# Design review: a minibinder for ScpB

The target, SMC-Scp complex subunit ScpB from a Candidatus Woesearchaeota archaeon: MKELKSKIEAVLFCIPEGVDTKKLARVCGIGSAGHVKTALQEMRKEFEESERGVRLMEKEGIWKFAIPDLHVPLVKEAAKPEIEKAILETLAFIAYKKSAKQSEVVKVRSNKAYNHIKHLEDHGFITAKQKGKTRLLSPTKKFYEYFNLREDEDIKVED

The starting binder, 63 residues long: MSEEELEEFFEELEEEDPSFQRMVDALAEDEDDDESEEERREREKRKLRKLIAMLYFYYNKNQ

Computed backbone of the complex, before any changes:
Amino acid sequence: MKELKSKIEAVLFCIPEGVDTKKLARVCGIGSAGHVKTALQEMRKEFEESERGVRLMEKEGIWKFAIPDLHVPLVKEAAKPEIEKAILETLAFIAYKKSAKQSEVVKVRSNKAYNHIKHLEDHGFITAKQKGKTRLLSPTKKFYEYFNLREDEDIKVED
Amino acid sequence: MSEEELEEFFEELEEEDPSFQRMVDALAEDEDDDESEEERREREKRKLRKLIAMLYFYYNKNQ
């Protein structure tokens, strides 16, 4: 049981989006998802009672670590977004062109751009439209509002 | 953003990220074989730097 909880903790640390009990059982080398579920329920209680910095949360069968509300301000300060400078650079390139092929963005920014593009889409700063076999990336209304820009004036950023 | 902060920001960017130069090249090479290729490239570089700085400033301000 202690060894199983240790394995579960390590797996959940590495998969922040969470994992279901069947996958945890496979990864931890346990033939019983029920055994894993029992361990998770015990861990959830232990984390709640022990004033730890994280909690174990479950939603629709997916288990993950989460930051308690008490620590959100602390974490916000410490993990103050580095939206990585690299992600902002990718966003600037897309915004400068106003409509950029994903393949062109990747060519210029390297394979890391795939992750940047996903991040920017997830946060609503860019949108993608299919055009044949490729995607065209464009800034959204949220982008212009968030960065205090006008859609037809971002090319006019001068000295 | 102060001039000092801008200089530090772009010093780091230009020294450690060769993809910035690729971005400038892509923006500057798109159409004309104009004699002012170097001037075009420098203009695009200046515009891109200002846009990046503005995004960084507003992102940090709003968050």
């Amino acid at each position: 049981m202690k060894e199983l909880k240790s394995k579960i903790e390590a797996v959940l640390f590495c998969i922040p989006e969470g994992v279901d009990t069947k996958k945890l059982a496979r990864v931890c080398g346990i033939g019983s998802a029920g055994h894993v579920k029992t361990a998770l329920q015990e861990m959830r209680k232990e984390f709640e009672e022990s004033e730890r910095g994280v909690r174990l949360m479950e939603k629709e069968g997916i288990w993950k670590f989460a930051i308690p509300d008490l620590h959100v301000p602390l974490v916000k300060e410490a993990a103050k977004p580095e939206i990585e400078k690299a992600i902002l650079e990718t966003l600037a390139f897309i915004a400068y062109k106003k409509s950029a092929k994903q393949s062109e963005v990747v060519k210029v920014r390297s394979n890391k751009a795939y992750n940047h593009i996903k991040h920017l889409e997830d946060h609503g700063f860019i949108t993608a439209k299919q055009k044949g076999k490729t995607r065209l990336l464009s800034p959204t209304k949220k982008f212009y509002e968030y960065f205090n820009l006008r859609e037809d004036e971002d090319i006019k950023v001068e000295d | 953003m102060s001039e000092e902060e801008l200089e530090e920001f772009f010093e780091e960017l230009e020294e450690e990220d060769p993809s910035f130069q690729r971005m400038v090249d892509a923006l500057a090479e798109d159409e004309d074989d104009d004699e002012s290729e170097e001037e075009r490239r420098e203009r695009e570089k200046r515009k891109l730097r200002k846009l990046i700085a503005m995004l960084y400033f507003y992102y940090n301000k709003n968050q």

The site comprised a largely helical target surface from E84 to R109, together with F143, Y146, F147 and the following loop. The binder's second helix lay against target F93 and V108, while its third ran from target Y96 past A92 and L88 to F147. Below, residues numbered up to 63 belong to the binder, and higher numbers to the target.

All structures and binding outcomes came from computation, not experiment. Each step modified the incumbent, the best design so far, and was compared with it.

## 1. M54L, Y58M

With M54L and Y58M introduced, predicted affinity held steady. L54 kept target L149 but no longer reached V157, while M58 stayed against F147 without tyrosine's hydrogen bond to N148. That bond appeared dispensable. The starting design remained the incumbent.

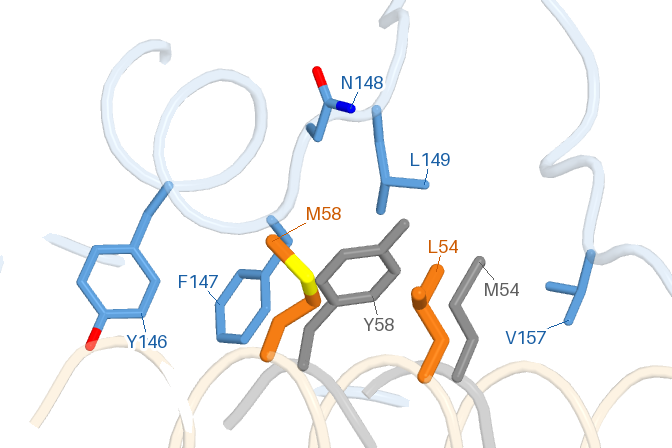
Y58M and M54L near target F147, N148, L149 and V157, with old side chains gray, new ones orange and target residues blue. These views use one predicted model apiece and draw its polar contacts as dashes; the description keeps to bonds found in a majority of the models.

## 2. E12Q, R22A, E44K, R46Y

With E12Q, R22A, E44K and R46Y in place, predicted binding fell. Q12 gave up the salt bridge to target K85, A22 the hydrogen bond to the V108 backbone, and K44 the hydrogen bond to Y96. Position 46 had no stable contact either way. The cost could not be assigned to one substitution, and none was kept.

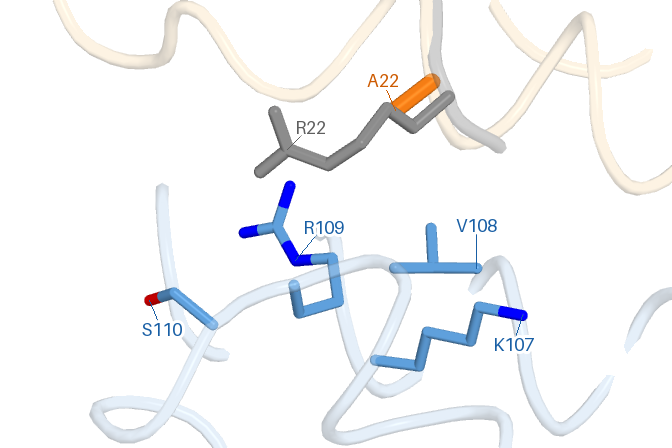
R22A beside target V108 and R109.

## 3. E12N, A53G

Variant E12N/A53G behaved in the model much like the incumbent, which stayed. N12 lost touch with target K85, and position 53 remained off the interface. This suggested that the E12 salt bridge contributed little.

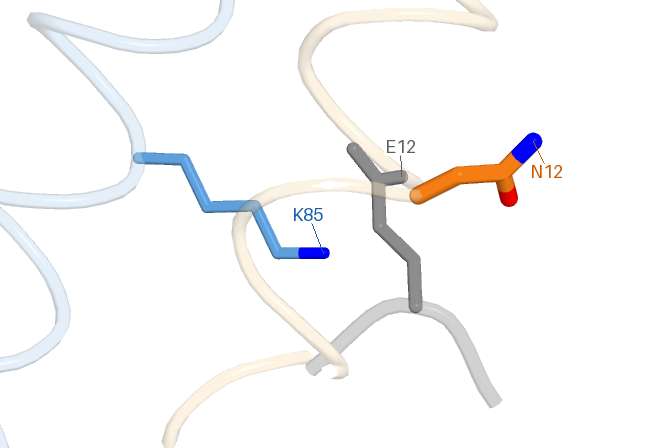
E12N beside target K85.

## 4. R22Q, K50R, L51R

Under R22Q, K50R and L51R, predicted affinity moved sharply downward, and the variant was dropped. No reliable bound arrangement emerged, so its contacts were unknown. Previously, R22 had bonded to the target's V108 backbone, K50 had rested on V157, and L51 on A92 and Y96. Putting a charge into that last, nonpolar contact was a plausible cause.

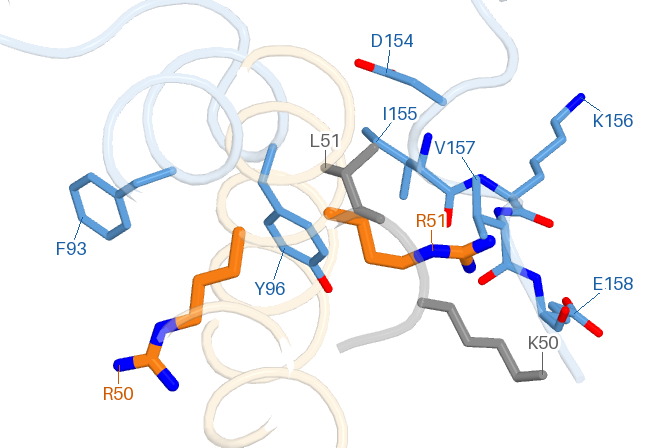
L51R and K50R near target Y96 and V157, with the variant laid onto the earlier design's pose.

## 5. E44A

With E44A included, the binder was expected to outbind the incumbent, and replaced it. Glutamate had lain against target Y96 and hydrogen-bonded to it, whereas alanine only grazed it. Lost contact did not explain the gain. Alanine may have stabilized the helix or avoided the cost of partly burying a charge.

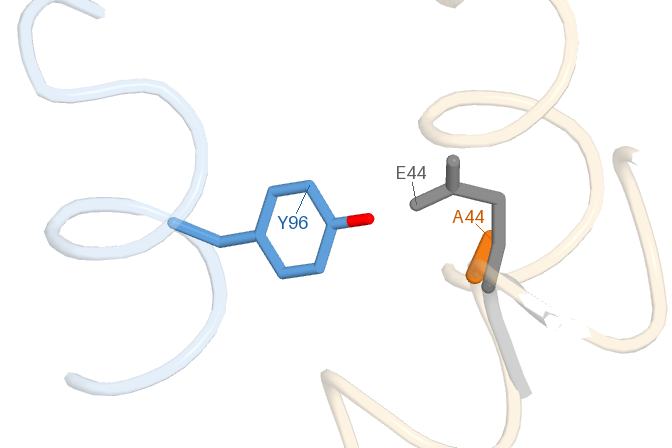
E44A beside target Y96.

## 6. L13Y, K47F, I52M, L55Y

With L13Y, K47F, I52M and L55Y installed, the binder proved far inferior in prediction and was set aside. L55 had nestled among target L91, A92, F143 and F147. Y55 kept F147 but turned toward P81, I83 and L88, bonding to the I83 backbone. Y13 and M52 reached K85, and F47 spread onto A92, A95 and I155.

The binder shifted, and the D17 salt bridge to target R109 broke. Tyrosine may have been too large and polar for leucine's pocket, though it was not tested alone.

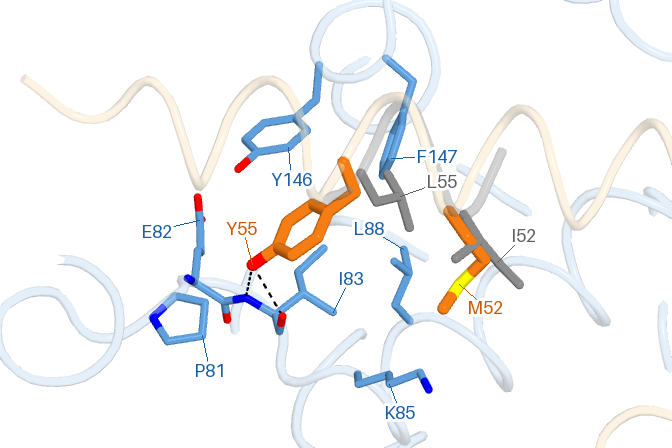
L55Y and I52M near target I83, K85, L88 and F147, with the old binder laid onto the new pose.

## 7. F10E, E11R, D30E, E37P

With F10E, E11R, D30E and E37P introduced, predicted affinity rose, and all were carried forward. Like the aspartate before it, E30 paired with target K97 while sitting near the like-charged E104. The other positions lay off the interface, and D17 lost its salt bridge to R109. The contacts offered no explanation for the gain.

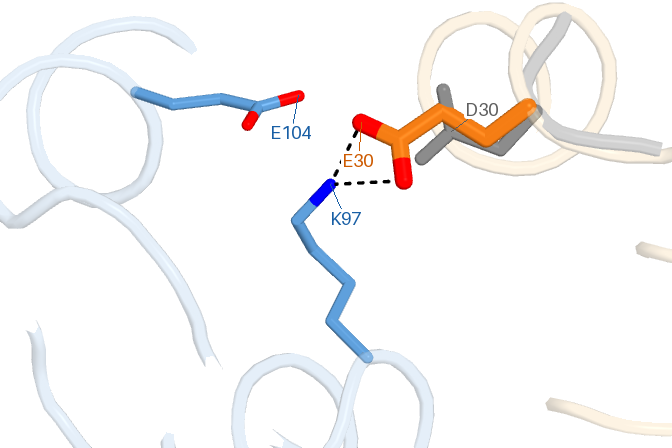
D30E near target K97 and E104.

## 8. S19N, Y56F, Q63N

With S19N, Y56F and Q63N in place, modelled binding fell, and the incumbent stayed. S19 had hydrogen-bonded to target R109 and the V108 backbone, but N19 hardly met either. F56 kept L88 and added K85, and N63 bonded to Y146. The small serine may have fitted its polar partners better than asparagine could.

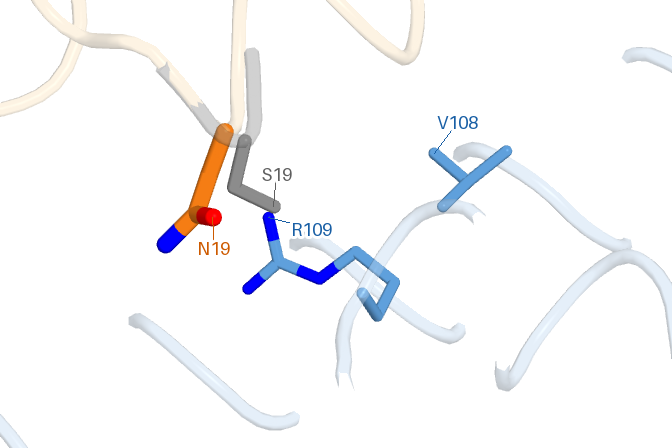
S19N beside target V108 and R109.

## 9. R43K, Y59R, N62H

Variant R43K/Y59R/N62H was predicted to match the incumbent and was not adopted. R59 kept target L88 and traded Y146 for P81 and I83, including a backbone hydrogen bond to I83. H62 preserved asparagine's bond to the Y146 backbone, and K43 lost only a faint contact with V157. This end of the helix seemed to accept alternative polar side chains.

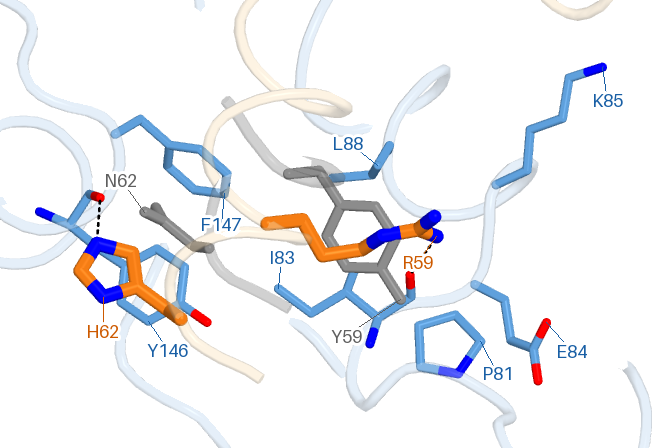
Y59R and N62H near target P81, I83, L88 and Y146.

## 10. E12F, L27Y, E30P, A44G

Under E12F, L27Y, E30P and A44G, computed affinity moved far downward, and nothing was retained. L27 had spanned target F93, Y96 and K97, but Y27 held only Y96. P30 lost the K97 salt bridge, G44 left Y96, and position 12 remained marginal. Beyond the lost packing, proline and glycine may have weakened their helices.

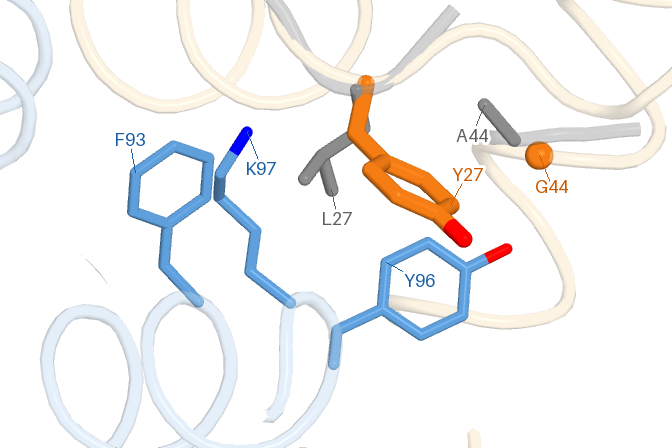
L27Y and A44G near target F93, Y96 and K97.

## 11. E35G, R49A

With E35G and R49A included, the binder was predicted to outperform the incumbent, and succeeded it. Neither position held a stable target contact before or after. Elsewhere, E16 formed a salt bridge with target K85 and D17 regained R109, while S19 lost its bond to V108. Any benefit was presumably indirect, perhaps through loop flexibility or helix packing.

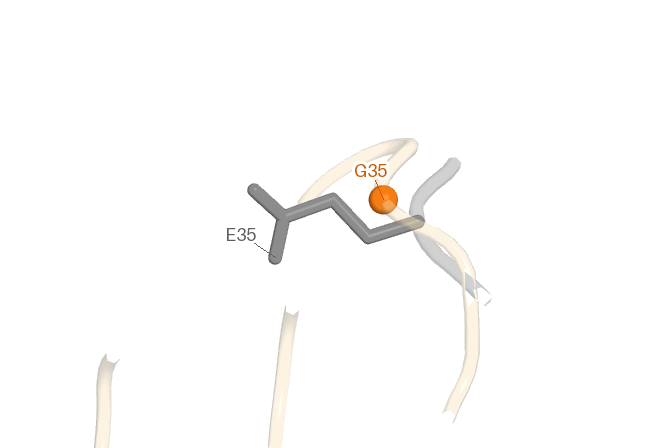
E35G, with no target residue close enough to be drawn.

## 12. A26V, L27R

With A26V and L27R installed, the model gave a far inferior binder, which was discarded. V26 still met target F93, but R27 lost F93 and K97 and kept only Y96, as Y27 had. The repetition suggested that leucine's compact, nonpolar shape suited this patch, although crowding by valine could not be excluded.

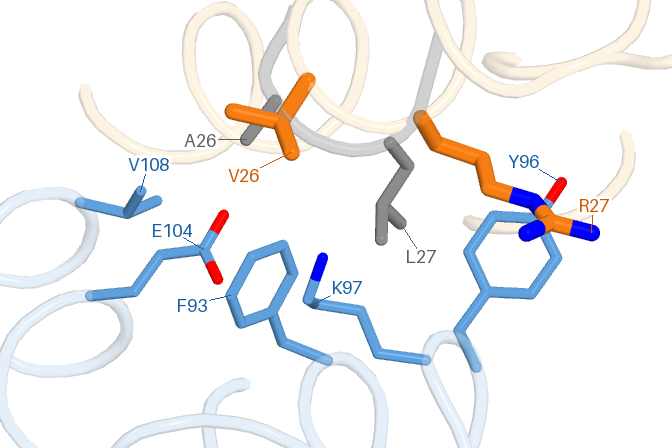
A26V and L27R near target F93, Y96 and K97.

## 13. D17Y, E30A, Y56Q, Q63Y

With D17Y, E30A, Y56Q and Q63Y introduced, predicted affinity fell steeply, leaving the incumbent unchanged. Y17 exchanged the salt bridge to target R109 for packing on K85, and A30 only brushed K97. Q56 lost tyrosine's hydrogen bond to E89, while Y63 settled against K80. The polar losses, including the E16 bridge to K85, may have added up.

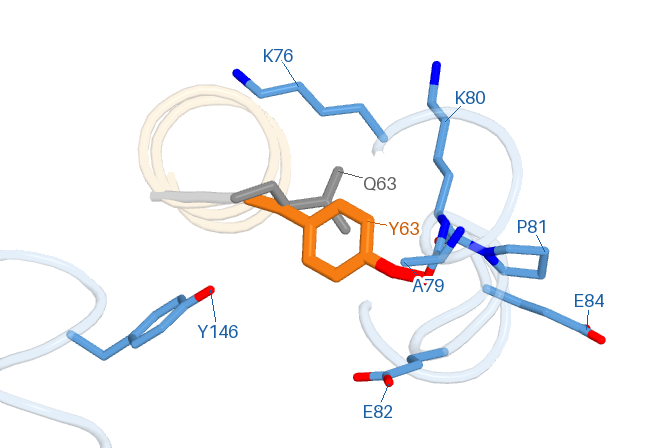
Q63Y near target K80 and Y146.

## 14. E30K, L51R, Y59F

With E30K, L51R and Y59F in place, predicted binding dropped sharply, and the set was rejected. K30 paired with target E104 but faced the like-charged K97. F59, lacking a hydroxyl, lost the hydrogen bond to E84 and also left F147. R51 lost A95, reached I155, and held a charge against A92 and Y96. Both variants carrying L51R fared badly, which implicated it without isolating it.

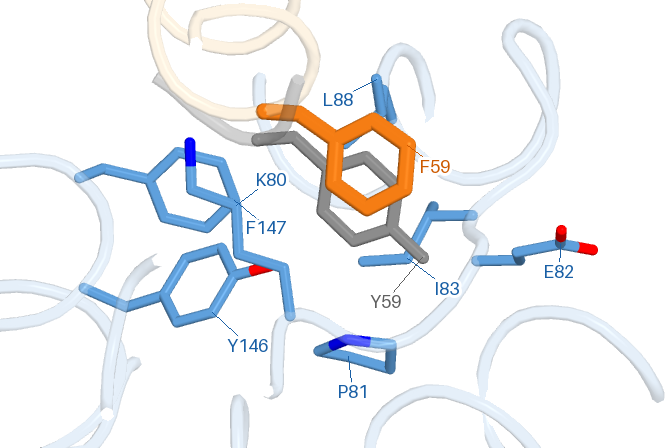
Y59F near target L88, Y146 and F147, with the old binder laid onto the new pose.

## 15. E30F, E42R, Y58Q

Variant E30F/E42R/Y58Q behaved as an improved binder in the model and became the incumbent. F30 replaced the K97 salt bridge with packing on target Y96 and K97, and removed an acid from beside E104. R42 gained a hydrogen bond to the D159 backbone, while Q58 kept F147 without N148. Neighboring E31 also came against Y96. Fuller coverage of that ring may have helped, but the credit could not be divided.

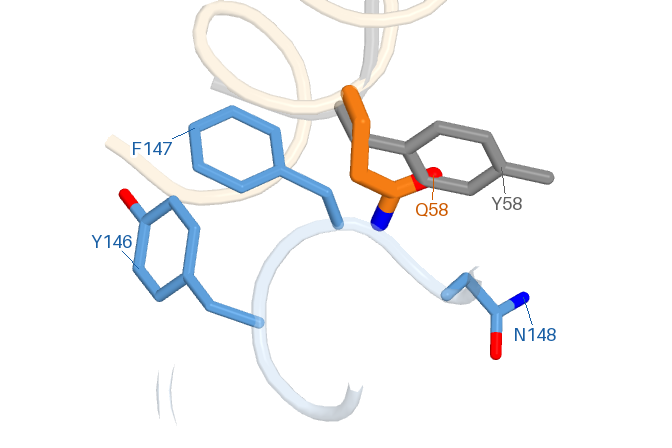
Y58Q near target F147 and N148.

## 16. L13K, Q63Y

Under L13K and Q63Y, predicted affinity moved downward, and the incumbent stood. K13 formed a salt bridge with target E89, which leucine had scarcely reached, and Y63 only skimmed K76 and Y146. Meanwhile, D17 lost its bridge to R109 and S19 stopped packing there. The new ion pair may have come at the expense of that neighboring patch.

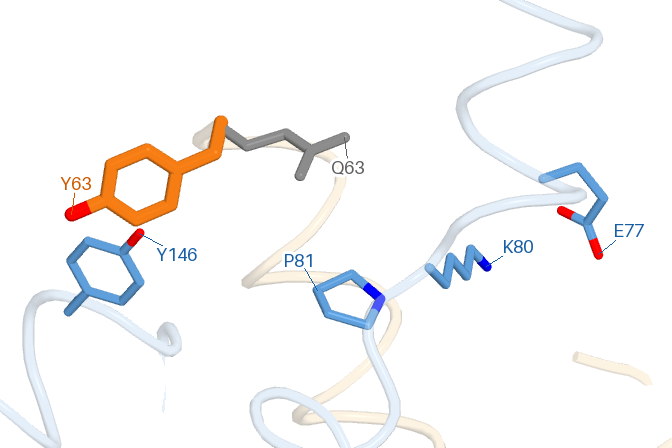
Q63Y near target K80 and Y146.

## The final design

The best design came from step 15: MSEEELEEFERELEEEDPSFQRMVDALAEFEDDDGSPEERRRRAKRKLAKLIAMLYFQYNKNQ

It carried F10E, E11R, D30F, E35G, E37P, E42R, E44A, R49A and Y58Q. Its predicted binding was far better than that of the start, and its interface was modelled with confidence.

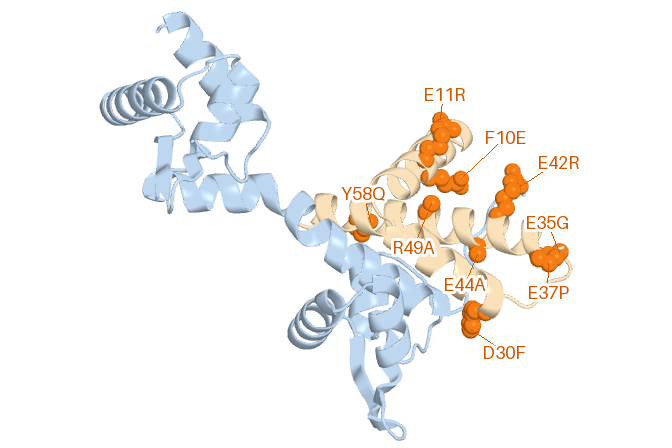
The final complex, with the target pale blue, the binder pale orange and side chains that differ from the start as orange spheres.

## What the target wants

The predictions favored a nonpolar core: binder M23, A26 and L27 on target F93, L48 and L51 on A92 and Y96, and L55 among L91, A92, F143 and F147. Around target Y96, they favored alanine at 44 and, alongside other substitutions, phenylalanine at 30.

At the rim, the favored design placed hydrogen-bonding side chains: D17, S19 and R22 by target V108 and R109, Y56 by E89, Y59 by E84, N62 by Y146, and R42 by D159. Positions 12, 54, 58, 59 and 62 tolerated some change.

The predictions argued against arginine at 27 or 51, tyrosine at 27 or 55, and proline at 30 with glycine at 44, although each was tested only in combination. Preserving the leucine core appeared to matter more than adding any single salt bridge or hydrogen bond.